Student: The target is arylsulfatase AtsB: MQNIQRGMVPRICGRSYAIEARLHIPDGGAQGVIVANADFMGGFALWVDEQRHLHHTYSFLGVETYRQVSSEPLPTGDVTVRMLFDSHQPVAASGGRVTLWADDRLIGEGELPQTVPLAFTSYAGMDIGRDNGLVVDRGYEDKAPYAFTGTVTEVIFDLKPVHPEAARALHEHASVQAVGQGAAG

The starting minibinder is: GLFDFGNFMVKFIYYDDDNLISMTLRFEEDGTVTLTIETRDEDDPDDITETTYIFTGEEIEDDEDGDYYLLTDEDGNEYETNLAYIRRRR

Computed backbone of the complex, before any changes:
Amino acid sequence: MQNIQRGMVPRICGRSYAIEARLHIPDGGAQGVIVANADFMGGFALWVDEQRHLHHTYSFLGVETYRQVSSEPLPTGDVTVRMLFDSHQPVAASGGRVTLWADDRLIGEGELPQTVPLAFTSYAGMDIGRDNGLVVDRGYEDKAPYAFTGTVTEVIFDLKPVHPEAARALHEHASVQAVGQGAAG
Amino acid sequence: GLFDFGNFMVKFIYYDDDNLISMTLRFEEDGTVTLTIETRDEDDPDDITETTYIFTGEEIEDDEDGDYYLLTDEDGNEYETNLAYIRRRR
């Protein structure tokens, strides 16, 4: 078996994308982190609060935090949640519109004013069902690792094509990062 | 959580030049982990290439570097993944 070494996160830079997760939420509810990734260049998290509202948190370079929260709680049972980022402009650091969905229902929306232009890396890997790494949102810091009390069975990153005007820089950076240092050692 | 085998998968769907790529890492209840890479040529959408790698997987807890999965293929080659990368062990 040859040549399967590769970086998987942060391939979300320089493009529109979606994060999708299939959940089971017990009748009594659920809360906690669905997926999280962070390092010194910022990160992102999709998580559920104590009132069962879906949150998307985006940390820009660790200096600014952008948040979108659903206006209604997630239903119980089997539900697919989605965060969609639609870039406003075809450039690397473009901001864009965020929408949050429970199955086919729009349950929240907001904006990212800007995005990290080249890459995310990962402090301790990307986590599913908790946040063991650098905490992405202080709103759950005192509950970290804030393990999801329901079930996460699938997480899908659906990445639209890289913006043409960003492609050269992103391609060069991805090549360097594939060879570069891991913070985890 | 990270250690919840059986019906867990993470998938990345993306374009790389003229190709649509689907990379799926699936964890099975019996400890099997599969990596499936599907490539569809945008210029010839009927030209589909699929490669599947099969591992036995073991979650490794590491307080300093974070948890990861040790993946061992049928030839005994070892790999690590923390869902942010996959790399060959030395």

Tutor: All structures and effects on binding here are a model's predictions, not measurements.

Student: In the binder's first strand, Lys11 forms backbone hydrogen bonds with target Val155 and Phe157 and rests against Ile156. Is K11R predicted to be deleterious to binding?

Tutor: No, it is about neutral, so the baseline stays. Arginine keeps those contacts, probably because backbone pairing tolerates either long, positive side chain.

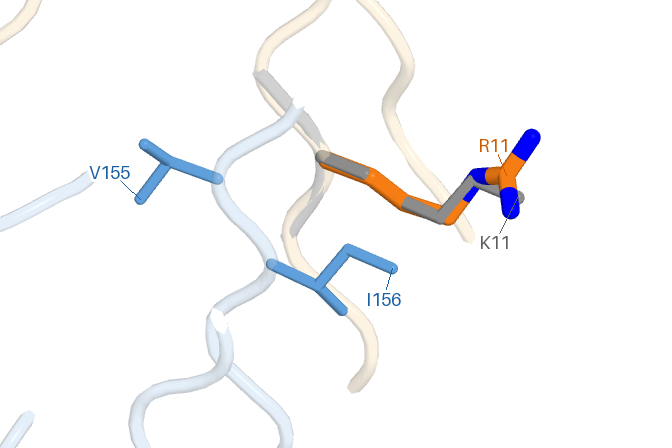
K11R beside target Val155 and Ile156, with the old side chain gray, the new one orange and target residues blue. These views use one predicted model apiece and draw its polar contacts as dashes; the text goes by what most predictions agree on, which may be fewer bonds.

Student: Binder Met23, in the second strand, touches target Met8; Leu35, in the third, has no consistent contact. Is M23L/L35F a predicted upgrade or downgrade?

Tutor: A downgrade. Neither new residue engages the target, and the binder moves, losing its salt bridge to Arg130 and backbone bond to Met126. Leucine may lack methionine's reach, though either change could be responsible.

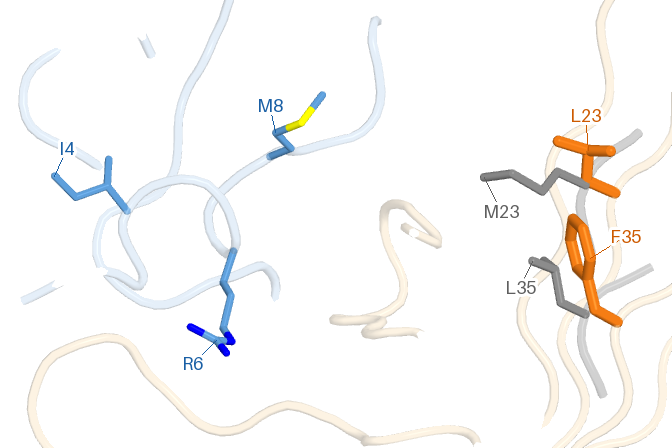
M23L/L35F with target Ile4, Arg6 and Met8.

Student: Binder Phe8 lies against target Ile128 and Thr153, while loop residue Asp65 grazes Ala124. Would you estimate that F8D/D65E strengthens, weakens or preserves binding?

Tutor: Weakens it greatly, by this estimate; no reliable complex emerges. Replacing an aromatic ring with a charge beside hydrophobic Ile128 is the likelier cause.

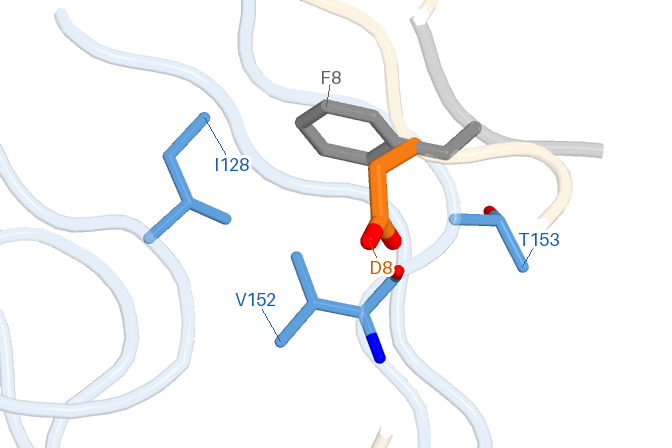
F8D with target Ile128, Val152 and Thr153.

Student: Binder loop residue Asn82 touches target Gly125 and pairs with Met126's backbone; Ile86 brushes Ile4 and Gln5. Would N82Q/I86S be a stronger or weaker candidate?

Tutor: Much weaker, it seems, with no dependable predicted placement. The longer glutamine may disturb the loop, or serine may remove hydrophobic support.

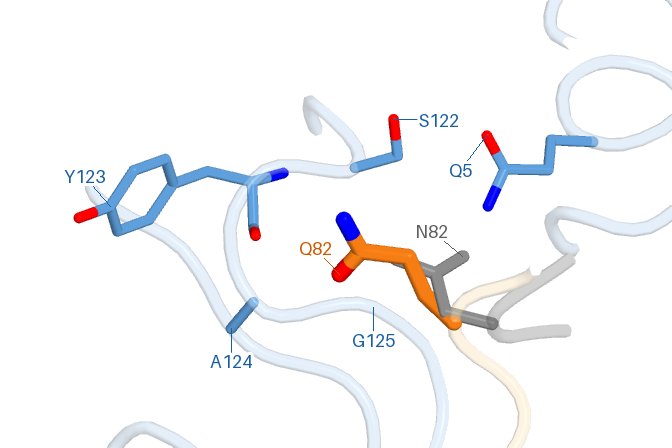
N82Q with target Gln5 and Ser122 through Gly125.

Student: Binder Ile13 touches target Ile156 and pairs with the backbone of Phe157 and Leu159; Leu35 makes no lasting contact. Indicate whether I13T/L35Q raises, lowers or preserves predicted binding.

Tutor: Lowers it sharply, leaving the docking uncertain. Both changes add polarity, perhaps weakening the contact with Ile156 or the binder's own core.

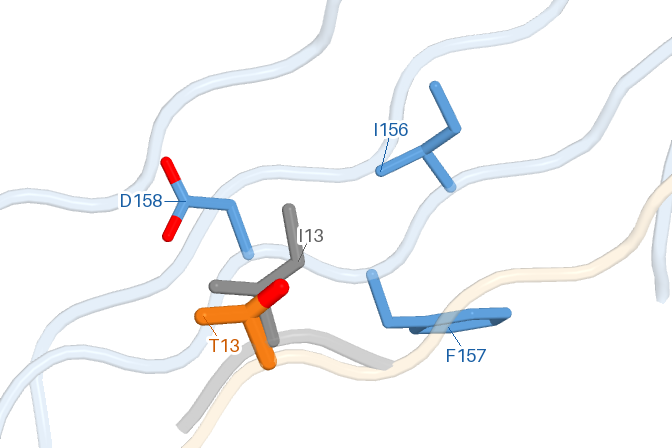
I13T with target Ile156, Phe157 and Asp158.

Student: In the binder's loops, Phe5 has no regular contact, while Ala84 touches target Val9 and bonds to Met8's backbone. Is predicted binding worse or better with F5R/A84F?

Tutor: Better, and this becomes the baseline. The binder repositions, with Arg5 hydrogen-bonding to target Ile128's backbone. Phe84 bonds to Val9's backbone and nestles among Val9, Pro10, Asn37, Thr121 and Ser122. Its ring plausibly fills space alanine leaves empty, though the credit cannot be divided.

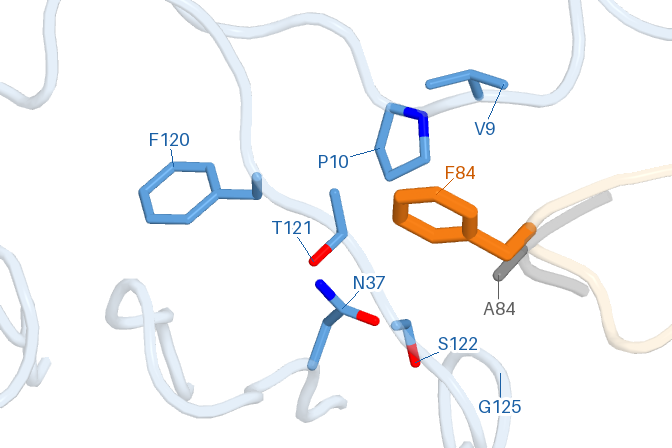
A84F with target Val9, Pro10, Asn37, Phe120 through Ser122, and Gly125.

Student: Binder Leu2 now touches target Ile128, and Tyr79, in the sixth strand, lies against Met1. Is L2M/Y79E expected to be deleterious?

Tutor: Yes, severely; the model cannot place the binder convincingly. Methionine stays hydrophobic, so I suspect glutamate, a poor substitute for a ring beside target Met1.

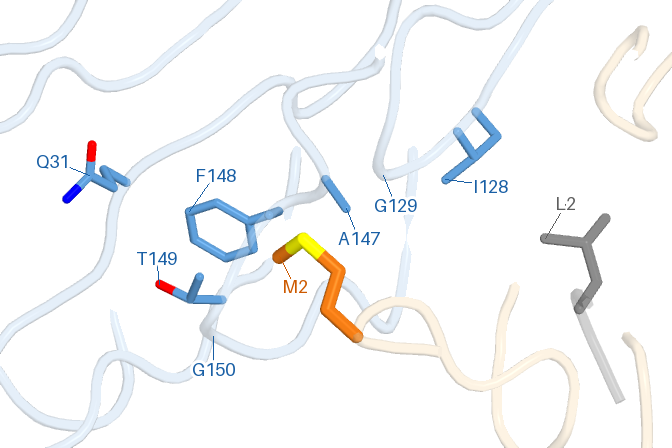
L2M overlaid on the baseline's pose, near target Gln31, Ile128, Gly129 and Ala147 through Gly150.

Student: Y79R/Y85K replaces that same tyrosine and binder Tyr85, which skims target Gln5, Met8 and Val9. Is it a predicted upgrade or downgrade?

Tutor: A large downgrade, again without a trustworthy complex. Designs with either charge at 79 fare badly, suggesting the ring matters, although each carries a second change.

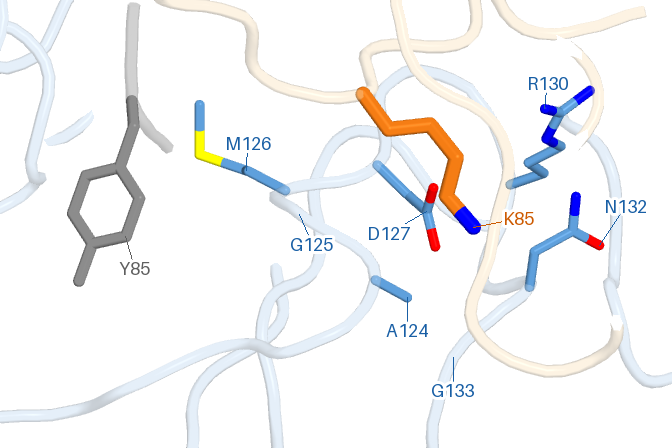
Y85K overlaid on the baseline's pose, near target Ala124 through Asp127, Arg130, Asn132 and Gly133.

Student: Binder Val10 contacts target Val155 from the first strand, and Tyr79 contacts Met1. What is your estimate for V10I/Y79D: does it strengthen, weaken or preserve binding?

Tutor: Weakens it greatly, by this estimate. Asp79 leaves target Met1, Ile10 meets Ile128 instead, and the displaced binder loses the Leu2 and Arg5 contacts there. Losing the tyrosine may again contribute.

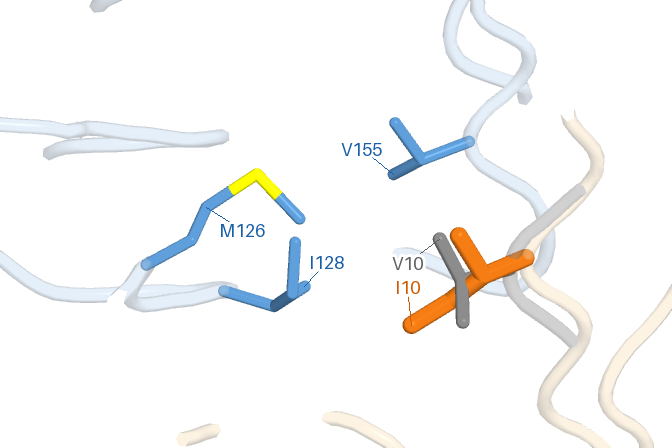
V10I with target Met126, Ile128 and Val155.

Student: Binder Ile13 lies beside target Ile156, and Leu25, in the second strand, against Met8. Would I13L/L25D be a stronger or weaker candidate?

Tutor: Far weaker, the prediction suggests. Leu13 keeps its backbone bonds but touches target Asp158 instead, while Asp25 loses Met8. Binder contacts with Ile128, Val155 and Met126's backbone also drop away. A charge at a hydrophobic contact seems the harsher change.

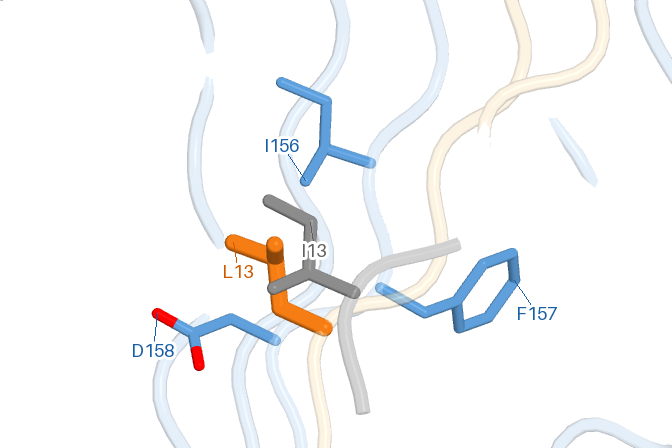
I13L with target Ile156, Phe157 and Asp158.

Student: Binder loop residue Leu83 sits against target Met126 and Ile128; Tyr85 only grazes the target. Indicate whether L83V/Y85R raises, lowers or preserves predicted binding.

Tutor: Lowers it. Val83 merely brushes target Met8, and Arg85 stays peripheral. Valine is probably too short; binder Phe84 picks up Met126 and Ile128, apparently without compensating.

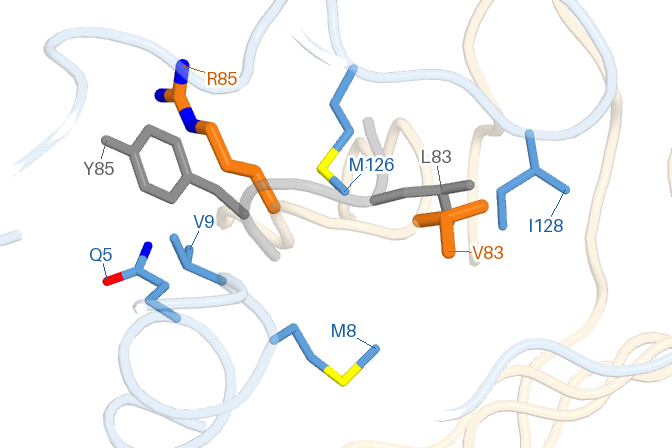
L83V/Y85R with target Gln5, Met8, Val9, Met126 and Ile128.

Student: And with L83D alone, replacing the leucine against target Met126 and Ile128, is predicted binding worse or better?

Tutor: Much worse. The aspartate lands near target Asp127, the binder shifts, and its Asn82 loses Gly125 and Met126. Like-charge repulsion probably compounds the lost hydrophobic contact.

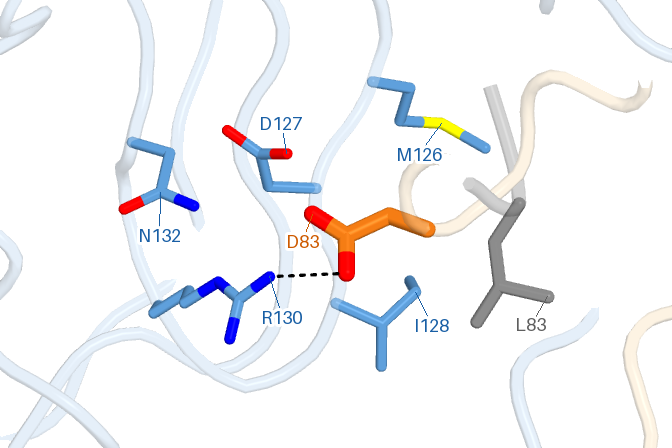
L83D, with the old binder overlaid on the new pose, near target Met126 through Ile128, Arg130 and Asn132.

Student: Binder Val10 touches target Val155, and Met23 touches Gly7 and Met8. Is V10L/M23Q predicted to be deleterious?

Tutor: No, it is advantageous and becomes the baseline. Leu10 reaches target Met126 and Phe157 as well as Val155, while Gln23 hydrogen-bonds to the backbone of Asn3, Ile4 and Gly7. Leucine branches farther out than valine or isoleucine, and glutamine adds an amide that methionine and leucine lack. Either could explain the gain.

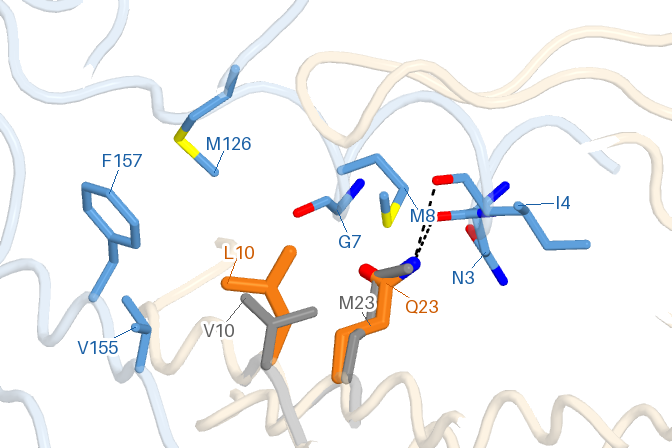
V10L/M23Q with target Asn3, Ile4, Gly7, Met8, Met126, Val155 and Phe157.

Student: Binder Tyr79 still covers target Met1, and Tyr85 brushes Met8, Val9 and Gln181. Is Y79L/Y85D a predicted upgrade or downgrade?

Tutor: A downgrade. Leu79 trades target Met1 for a hydrogen bond from its own backbone to Gln5, and Asp85 makes no stable contact. The binder moves, its Asp16 losing a salt bridge to Arg6 and its Gln23 losing Gly7. Hydrophobicity alone may not replace the ring at 79.

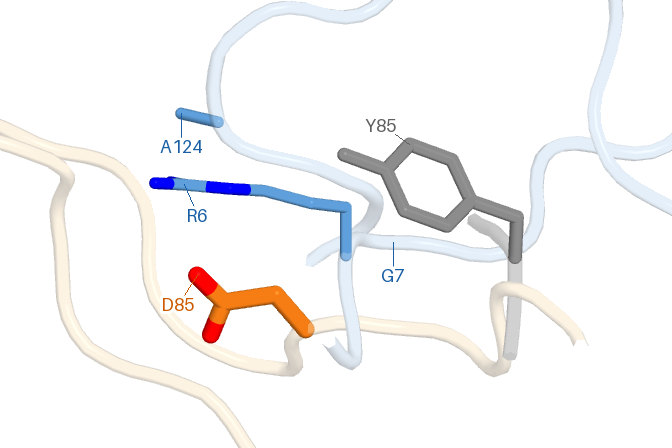
Y85D, with the old binder overlaid on the new pose, near target Arg6, Gly7 and Ala124.

Student: Binder Ile37, in the third strand, touches target Asn3; Arg88, in the seventh, has no persistent contact. Would you estimate that I37M/R88G strengthens, weakens or preserves binding?

Tutor: Weakens it, by this estimate. Neither new residue holds the target. The binder resettles, its Tyr15 gaining Asp158 and Leu159 while links to Ile128, Arg6 and Gly7 break. Both replacements are more flexible and may loosen the sheet.

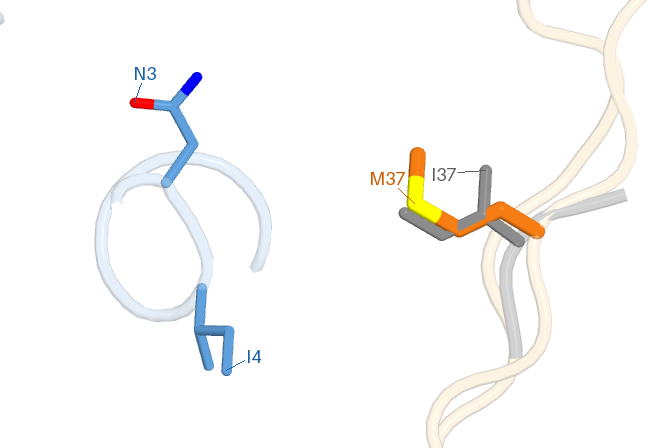
I37M with target Asn3 and Ile4.

Student: Binder Met9 pairs with the backbone of target Thr153 and Val155 and touches Glu154 and Ile156. Would M9N be a stronger or weaker candidate?

Tutor: Stronger, the prediction suggests, so it is kept. Asn9 retains the pairing and hydrogen-bonds to target Glu154, though it leaves Ile156 and binder Gln23 loses its bond to Gly7. An amide probably suits the acidic neighbor better than methionine does.

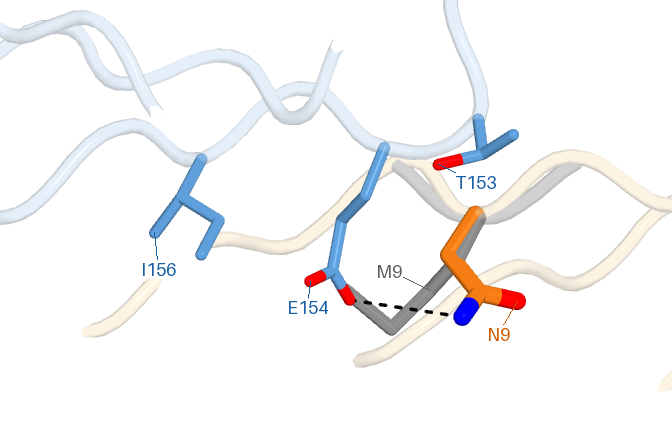
M9N with target Thr153, Glu154 and Ile156.

Student: Which design is best overall?

Tutor: The one carrying F5R/M9N/V10L/M23Q/A84F, predicted to bind far better than the start, with a confidently modelled interface: GLFDRGNFNLKFIYYDDDNLISQTLRFEEDGTVTLTIETRDEDDPDDITETTYIFTGEEIEDDEDGDYYLLTDEDGNEYETNLFYIRRRR

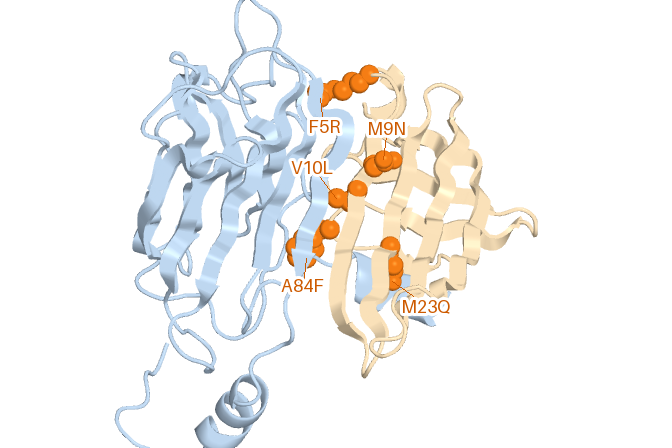
The final complex, with the target pale blue, the binder pale orange and changed side chains as orange spheres.

Student: What does this target want from a binder?

Tutor: The predictions favor a strand whose residues 9, 11 and 13 pair with the target backbone from Thr153 to Leu159. Along it, they favor an aromatic at 8 against target Ile128, an amide at 9 beside Glu154, leucine at 10 reaching Met126 and Phe157, and isoleucine at 13. Position 11 accepts lysine or arginine.

In the binder's loop, they favor Asn82 and Leu83 against target Met126, and Phe84 between Pro10 and Ser122. Binder Tyr79, Leu25 and Gln23 meet target Met1, Met8 and Gly7, respectively. Arg5 arrives with a gain, but its contact does not persist in the final model.

They disfavor charges at hydrophobic positions 8, 25, 79 and 83, and shortening Leu83. Most of this rests on paired changes; the clearest individual evidence is for asparagine at 9 and against aspartate at 83.